Notes on a helical minibinder for a DUF2383 domain

The target is a DUF2383 domain-containing protein from Polyangiaceae, and the site lies mostly on its helices. It poses a mixed chemical problem. Nonpolar side chains (Leu17, Val22, Met25, Leu72, Ile76) need to be covered, yet charged and polar ones (Glu18, His26, Glu27, Arg69) sit among them and need partners. The binder is a 92-residue minibinder that meets this surface with its first two helices and the loop after them. All structures and binding outcomes here are computed estimates, and only experiments could confirm them.

Target sequence: MATQQQTQQQKTGASNLEYDIVAEMHELLQGNSALEQYIQDARQAGDKDAERCFQQIHDQNKQNVTELRTLLAKCIGAAQAS

Starting binder, the first incumbent: DESIRRLLEALEERQKSVGPNNLVEFAKTLLDVFEILVEQNYSREIIYEAYKLVEKALERAKKSDDKEIKRSAKKLEKVFEAEFFKYLKKNQ

The two are predicted to dock like this:
């Protein structure tokens, strides 16, 4: 039986920051999947400026995911009860 | 442990709204969570809960009609299996 506390946690959660970090990592990875298609579209269009811009965003997103993983590990480590 | 259980429950609920085309990315994110929990020596029960979330996302992604999504899911599954095997060896 779910408590009202568990329902509240699904939306706001006792680990809001950890969830927010995971959710943002997921969003950035989804964006990169789309950007890979956008890069191909720019190549087919012969638009080298658009291609360069999409590639730069893609690379920055990869770096941001790596940084977020480091932050997540710190947050999870601080939450460890044992 | 209580806050991590709440995190995993929230991620399980999030998975219900993740579309089929975004499941591989979600599984990658869940695998990162799994690896962190293993590295920080969380309990077997917590590790197994995280394992189940990764496994569920991968099984759903492998059902995709898109060949690239299916290939990506299978590649990620091999990484996941290697990480879980390392965990099991350390617990012998």
């Amino acid at each position: 039986m779910a408590t009202q506390q568990q329902t509240q946690q699904q939306k706001t959660g006792a680990s809001n920051l950890e969830y927010d970090i995971v959710a943002e990592m997921h969003e950035l990875l989804q964006g990169n999947s789309a950007l890979e298609q956008y890069i191909q579209d720019a190549r087919q269009a012969g638009d080298k400026d658009a291609e360069r811009c999409f590639q730069q965003i893609h690379d920055q997103n990869k770096q941001n995911v790596t940084e977020l993983r480091t932050l997540l590990a710190k947050c999870i480590g601080a939450a460890q009860a044992s | 442990d209580e806050s991590i259980r709440r995190l995993l429950e929230a991620l399980e609920e999030r998975q219900k709204s993740v579309g089929p085309n975004n499941l591989v990315e979600f599984a990658k994110t869940l695998l990162d969570v799994f690896e962190i929990l293993v590295e920080q020596n969380y309990s077997r029960e917590i590790i197994y809960e995280a394992y189940k979330l990764v496994e569920k996302a991968l099984e759903r992604a492998k059902k995709s009609d898109d060949k690239e999504i299916k290939r990506s899911a299978k590649k990620l599954e091999k990484v996941f299996e290697a990480e879980f095997f390392k965990y099991l060896k350390k617990n012998q």

1. Round 1 combined three mutations on helix 2 and the loop after it: lysine in place of Asp32, threonine in place of Ile36 and glutamine in place of Asn41. Predicted affinity fell sharply, and the incumbent stayed. Asp32 had formed a salt bridge with target Arg69; Lys32 only packed against Arg69 and Ala73. Thr36 kept Ala73 and Ile76 but lost Leu72, while residue 41 merely brushed Gln80 either way. The whole pose also shifted. Placing a positive charge beside Arg69 probably hurt, though the three changes cannot be separated.

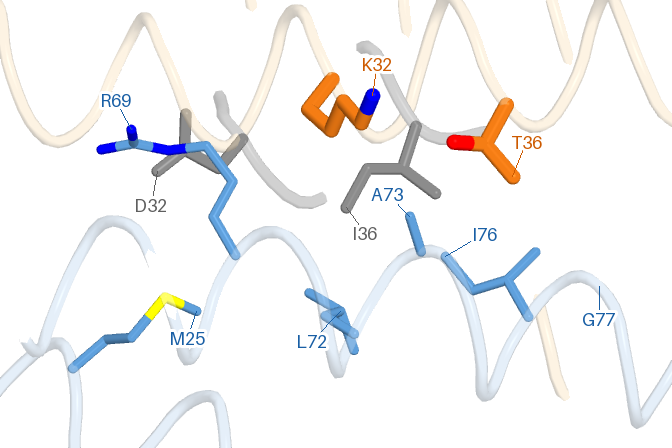
Binder mutations I36T and D32K near target Met25, Arg69, Leu72, Ala73, Ile76 and Gly77, with old side chains gray, new ones orange and target residues blue. Only one of the repeated predictions is pictured each time, with dashes for its possible hydrogen bonds; the discussion ignores those that don't recur across predictions.

2. Round 2 tried phenylalanine in place of Leu7, arginine in place of Asp32 and glutamate in place of Gln40. The mutant ranked far worse, so the incumbent held. The model could not place this complex reliably, leaving no new contacts to read. In the incumbent, Leu7 covered target Glu18 and Tyr19, Asp32 paired with Arg69, and Gln40 bonded to the backbone near the end of the target helix. Arg32 would set like charges against each other at Arg69, a likely but unisolated cause.

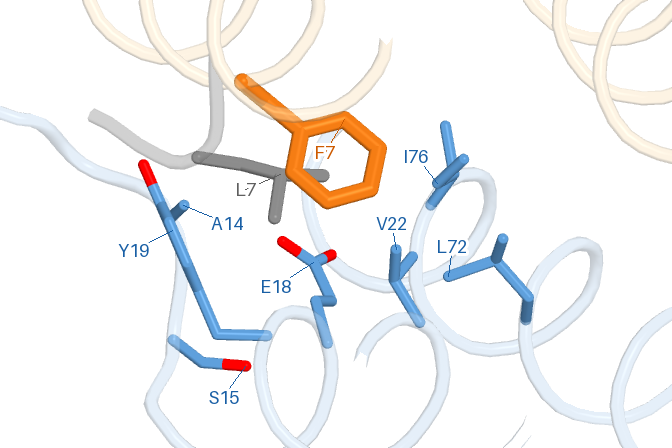
Binder mutation L7F near target Ala14, Ser15, Glu18, Tyr19, Val22, Leu72 and Ile76.

3. Round 3 put arginine in place of Ser3, tyrosine in place of Glu25, leucine in place of Phe26 and methionine in place of Asp32. Predicted affinity rose, and all four mutations were carried into a new incumbent. Arg3 gained a salt bridge with target Glu18 and packing on Ala14 and Ala79, replacing a backbone hydrogen bond to Ser15. Tyr25 kept the hydrogen bond to Ser33 and covered Leu29, Gln30 and Ser33. Leu26 still lay on His26. Met32 gave up the Arg69 salt bridge for contact with Met25 and Val65. The larger nonpolar surface at 25 and 32 may have helped, but no single mutation earns the credit.

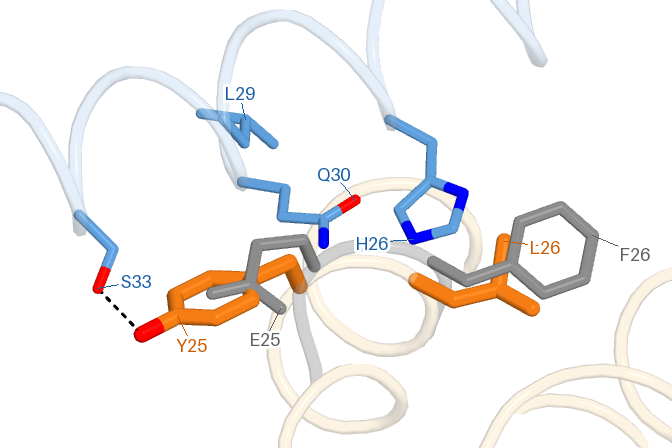
Binder mutations E25Y and F26L near target His26, Leu29, Gln30 and Ser33.

4. Round 4 tested glutamate in place of Arg3, leucine in place of Asn22, alanine in place of Leu26 and glutamine in place of Glu35. Predicted affinity dropped by a wide margin, and the incumbent remained. Glu3 sat close to target Glu18, a like charge. Leu22 still packed on Gln30 but lost Asn22's hydrogen bonds to His26 and Gln30. Ala26 kept some contact with His26, and Gln35 kept only a hydrogen bond where Glu35 had a salt bridge with Arg69. Arg14 also lost its hydrogen bond to Tyr19. The missing polar partners at position 22 may be part of the cause.

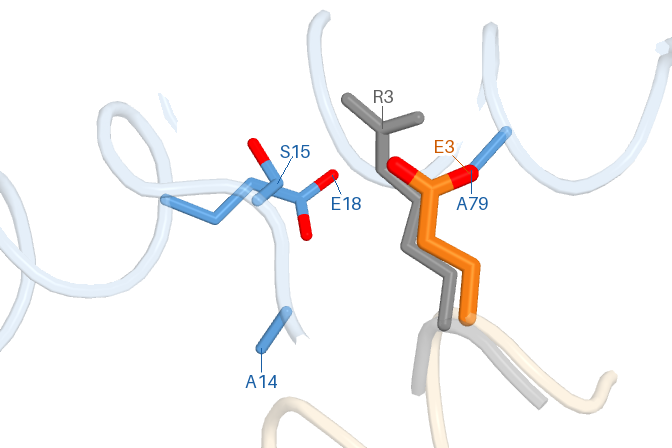
Binder mutation R3E near target Ala14, Ser15, Glu18 and Ala79.

5. Round 5 placed methionine in place of Ala10, asparagine in place of Glu68 and aspartate in place of Lys90. Predicted affinity was essentially unchanged, so the incumbent was kept. Ala10, on helix 1, had touched only target Tyr19; Met10 reached Asn16 as well, as its longer side chain would allow. Residues 68 and 90, on helix 4, had no lasting contact with the target before or after. The extra contact at position 10 brought no visible gain in this combination.

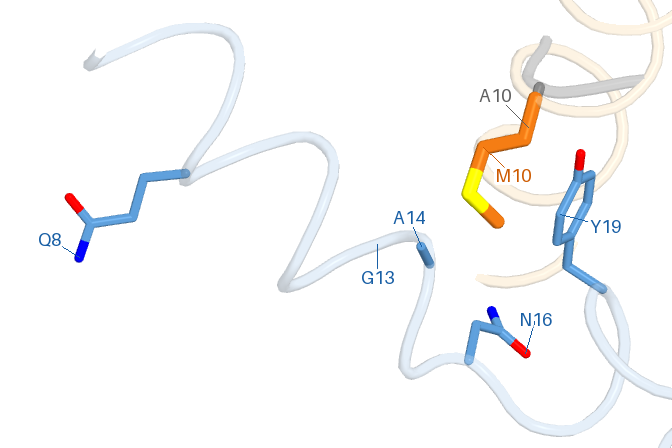
Binder mutation A10M near target Gln8, Gly13, Ala14, Asn16 and Tyr19.

6. Round 6 brought serine in place of Arg6, asparagine in place of Lys28 and glutamate in place of Gln40. The mutant ranked about level with the incumbent, which stayed. The Gln40 side chain had bonded to the backbone of target Ala73 and Gly77, and its own backbone to Gln80; Glu40 kept only packing on Gly77. Ser6 lost a faint touch on Thr12 and Ser15. Asn28 settled on Leu29, and Tyr42 gained a hydrogen bond to the backbone of Gln80. Those small gains may have offset the loss at 40, but the contacts do not settle it.

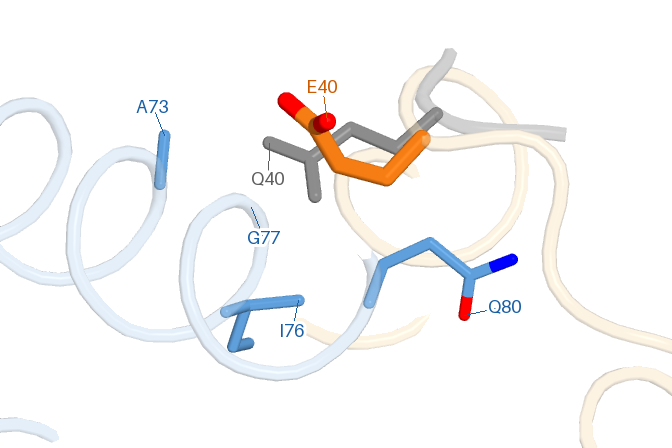
Binder mutation Q40E near target Ala73, Ile76, Gly77 and Gln80.

7. Round 7 combined methionine in place of Arg3, threonine in place of Val33, glycine in place of Glu35 and aspartate in place of Glu39. It ranked far worse, and the incumbent was retained. No trustworthy complex emerged, so only the old contacts can be discussed. Arg3 had paired with target Glu18, Val33 had covered Val22, and Glu35 and Glu39 had both formed salt bridges with Arg69. Gly35 has no charge to offer Arg69, which may have contributed, although four changes arrived together.

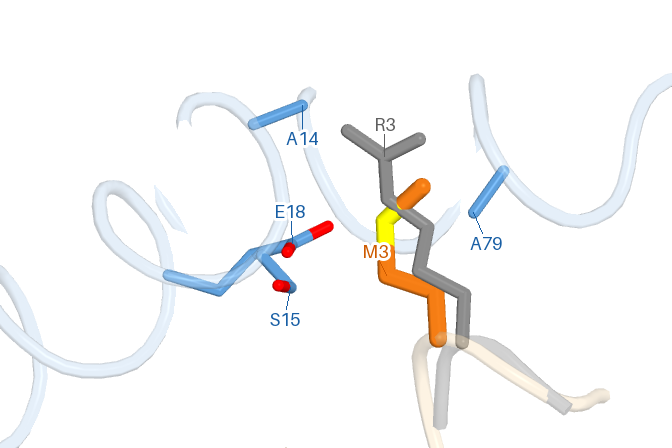
Binder mutation R3M, laid onto the earlier design's pose, near target Ala14, Ser15, Glu18 and Ala79.

8. Round 8 tried methionine in place of Leu26, asparagine in place of Val33 and serine in place of Gln40. Predicted affinity collapsed, and the incumbent stood. Again the model found no dependable arrangement. Before the change, Leu26 lay on target His26, Val33 on Val22, and Gln40 on Ile76 with several hydrogen bonds around it. Asn33 would present a polar group to nonpolar Val22, a plausible cost that this round cannot isolate.

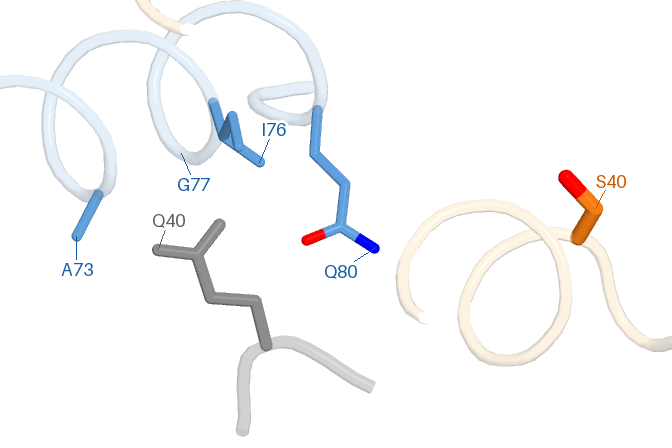
Binder mutation Q40S, laid onto the earlier design's pose, near target Ala73, Ile76, Gly77 and Gln80.

9. Round 9 put phenylalanine in place of Arg3, serine in place of Ile4, isoleucine in place of Arg14 and glutamate in place of Met32. The result ranked far worse, leaving the incumbent in place. The predicted complex was too uncertain to yield contacts. Arg14, in the middle of helix 1, had made a salt bridge with target Glu27 and hydrogen bonds to Tyr19 and His26. Ile4 had covered Ile76, and Met32 had covered Met25 and Val65. Isoleucine cannot replace Arg14's charge or hydrogen bonds, one likely reason among several.

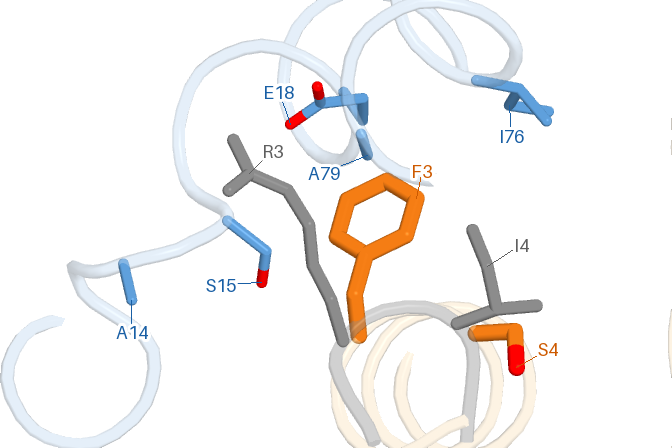
Binder mutations R3F and I4S near target Ala14, Ser15, Glu18, Ile76 and Ala79.

10. Round 10 tested phenylalanine in place of Arg6, alanine in place of Leu11, glutamine in place of Glu39 and phenylalanine in place of Tyr42. Predicted affinity fell steeply, and the incumbent was unchanged. Leu11 had covered target Tyr19 and Val22; Ala11 only grazed Tyr19. Gln39 lost the salt bridge with Arg69. Phe42 still packed on Ile76 and Gln80 but could not keep Tyr42's hydrogen bond to the backbone of Ile76. Val33 also came away from Val22, and Phe6 made only a glancing contact with Thr12. Alanine's smaller nonpolar surface at 11 probably contributed.

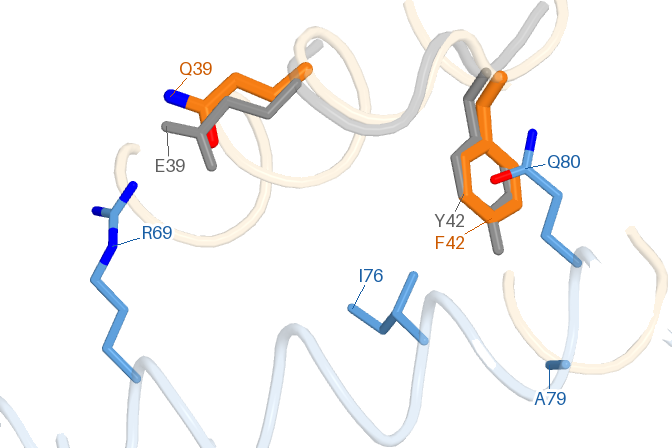
Binder mutations Y42F and E39Q near target Arg69, Ile76, Ala79 and Gln80.

11. Round 11 placed glutamate in place of Arg3, glutamate in place of Arg6, tyrosine in place of Leu26 and arginine in place of Lys70. The ranking barely moved, and the incumbent was kept. Glu3 lost the salt bridge with target Glu18 but still packed on Ala79. Glu6 just brushed Ser15, Tyr26 stayed on His26, and residue 70 was away from the interface. Arg14's packing and Asn22's hydrogen bond at His26 both disappeared. The contacts do not explain why these losses cost so little, but they caution against blaming Glu3 alone for round 4.

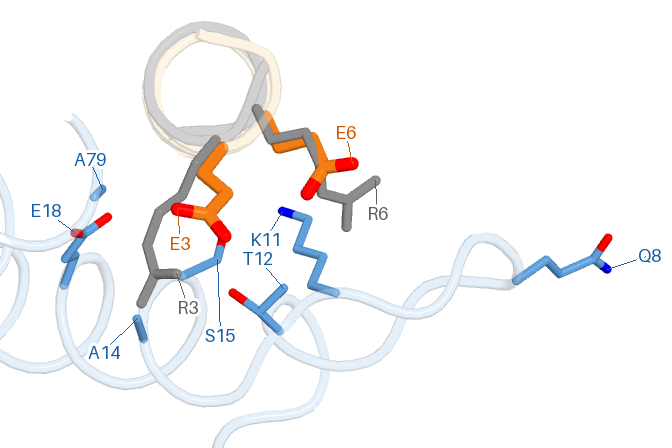
Binder mutations R3E and R6E near target Gln8, Lys11, Thr12, Ala14, Ser15, Glu18 and Ala79.

12. Round 12 combined methionine in place of Leu7, methionine in place of Ala10 and alanine in place of Thr29. Predicted affinity rose, and all three mutations joined the incumbent. Met7 kept Leu7's contacts with target Glu18 and Tyr19, while Met10 again added Asn16. Ala29 touched Val22, Met25, His26 and Leu29 only lightly, where Thr29 had packed on the first three. Elsewhere, Arg3 gained a backbone hydrogen bond to Asn16, Ile4 reached Ala79, and Met32 reached Arg69. Alanine's smaller, nonpolar side chain may suit position 29, but the round does not separate it from the two methionines.

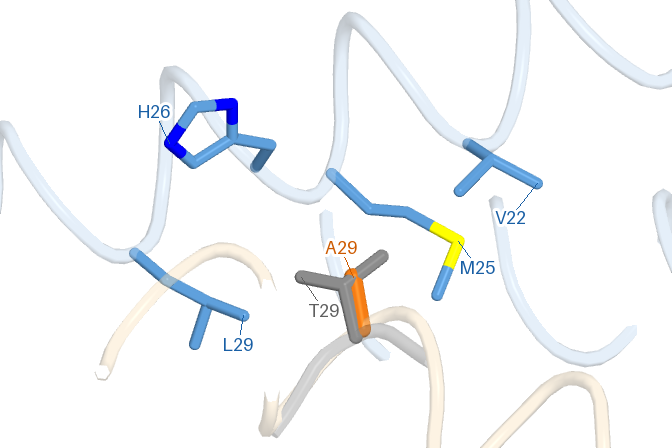
Binder mutation T29A near target Val22, Met25, His26 and Leu29.

13. Round 13 tried lysine in place of Arg3, phenylalanine in place of Met10, tyrosine in place of Leu26 and glutamine in place of Glu39. The mutant ranked far worse, so the incumbent stayed. Lys3 kept the salt bridge with target Glu18 but lost the backbone hydrogen bond to Asn16. Phe10 and Tyr26 held their predecessors' contacts. Gln39 merely skimmed Arg69, Met7 left Tyr19, and Asn22 lost its hydrogen bonds to His26 and Gln30. The missing charge at 39 is a reasonable suspect, as in round 10, but not a proven one.

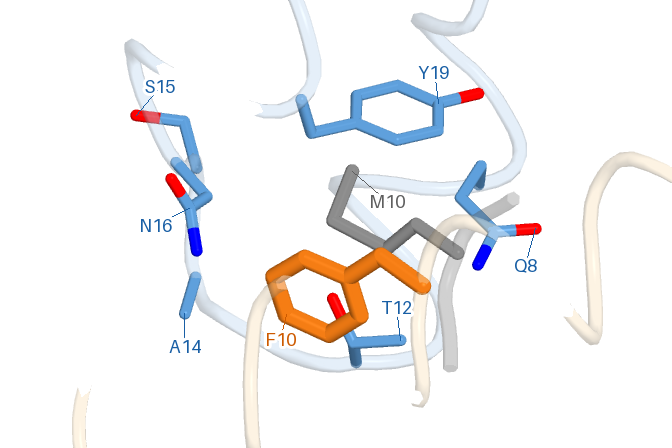
Binder mutation M10F near target Gln8, Thr12, Ala14, Ser15, Asn16 and Tyr19.

14. Round 14 brought glutamate in place of Arg14, alanine in place of Lys28 and methionine in place of Ala29. Predicted affinity fell sharply, and the incumbent held. The complex could not be modelled with confidence. Arg14 had paired with target Glu27 and bonded to Tyr19 and His26, whereas Lys28 had only grazed Leu29. Glu14 would bring a negative charge towards Glu27, a probable penalty, though the bulkier Met29 was tested alongside it.

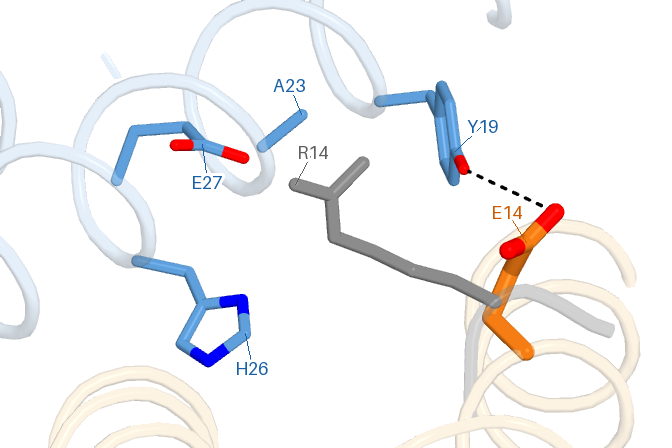
Binder mutation R14E near target Tyr19, Ala23, His26 and Glu27.

15. Round 15 put glutamine in place of Arg14, methionine in place of Leu37 and phenylalanine in place of Tyr42. This version ranked worse, and the incumbent remained. Gln14 kept the hydrogen bond to target Tyr19 but lost the one to His26, the packing on Tyr19 and Ala23, and the salt bridge with Glu27. Phe42 stayed on Ile76 and Gln80 without Tyr42's hydrogen bonds to their backbone. Met37 lost a faint touch on Ile76. Neutral glutamine cannot pair with Glu27, which probably explains part of the fall.

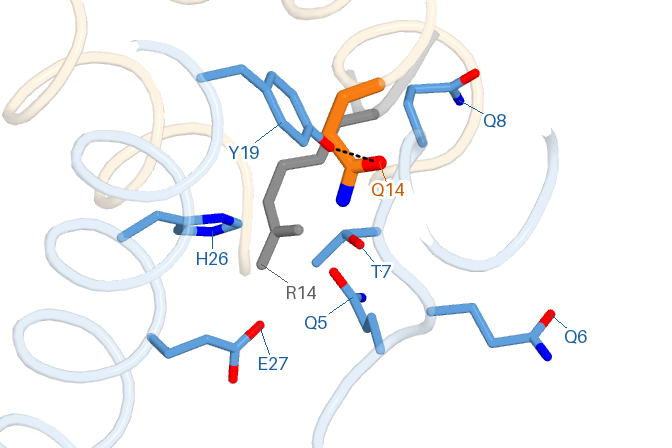
Binder mutation R14Q near target Gln5, Gln6, Thr7, Gln8, Tyr19, His26 and Glu27.

16. Round 16 tested phenylalanine in place of Tyr25, valine in place of Ile36 and valine in place of Tyr42. Predicted affinity stayed about the same, and so did the incumbent. Phe25 covered target Leu29, Gln30 and Ser33 as before, without the hydrogen bond to Ser33. Val36 kept all of Ile36's contacts: Arg69, Leu72, Ala73 and Ile76. Val42 retained only Gln80, and Gln40's side chain lost its bonds to the backbone of Ala73 and Gly77. Met7 and Leu37 gained packing on Ile76. The nonpolar cover preserved at 25 and 36 may have limited the damage.

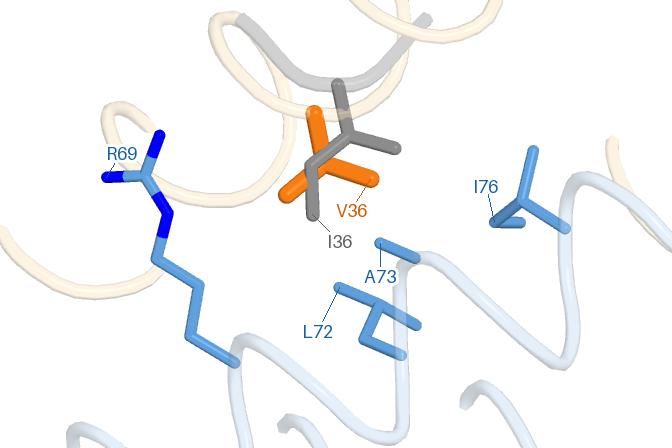
Binder mutation I36V near target Arg69, Leu72, Ala73 and Ile76.

17. Round 17 combined glutamine in place of Arg6, glutamine in place of Tyr25, serine in place of Leu26 and tyrosine in place of Glu35. It ranked far worse, and the incumbent was not replaced. The model offered no firm pose. Tyr25 had covered target Leu29, Gln30 and Ser33, Leu26 had covered His26, and Glu35 had paired with Arg69; Arg6 had barely met Asn16. Gln25 lacks the aromatic surface that Tyr25 and Phe25 share, a possible reason, but the other changes may matter as much.

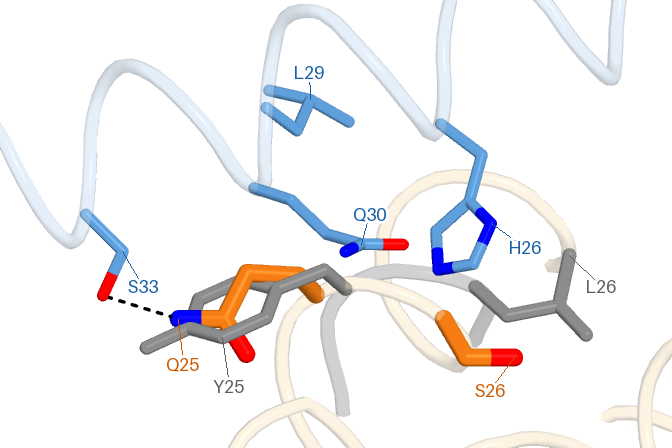
Binder mutations Y25Q and L26S near target His26, Leu29, Gln30 and Ser33.

The overall best was therefore the incumbent from round 12, which ranked far better than the starting binder in the predictions. It carries Arg3, Met7, Met10, Tyr25, Leu26, Ala29 and Met32.

Final binder: DERIRRMLEMLEERQKSVGPNNLVYLAKALLMVFEILVEQNYSREIIYEAYKLVEKALERAKKSDDKEIKRSAKKLEKVFEAEFFKYLKKNQ

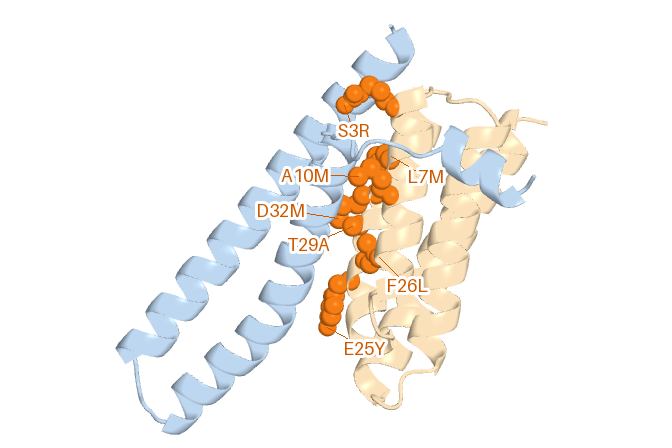
The whole final complex, with the target pale blue, the binder pale orange and the side chains that differ from the start shown as orange spheres.

What this target wants from a binder

The predictions favor a nonpolar face edged with well-matched charges. On helix 1, Ile4, Met7, Met10 and Leu11 cover Tyr19, Val22 and Ile76, and Arg14 answers Glu27. Every replacement of Arg14 came in a round that ranked worse, so a positive charge there looks valuable. Arg3 can pair with Glu18, but its charge seems less critical, since Glu3 once ranked level.

On helix 2, the predictions favor an aromatic residue at 25, a nonpolar one at 33 and 36, and a small one at 29. Leucine serves at 26, where tyrosine gave mixed results. Glu35 and Glu39 both pair with Arg69, and every round that changed either ranked far worse, always with other mutations present. Methionine suits 32; lysine and arginine there, facing Arg69, are best avoided. Asn22 offers useful hydrogen bonds. Gln40 and Tyr42 bond to the target's backbone, yet each had a substitute that ranked level, so their exact value remains open.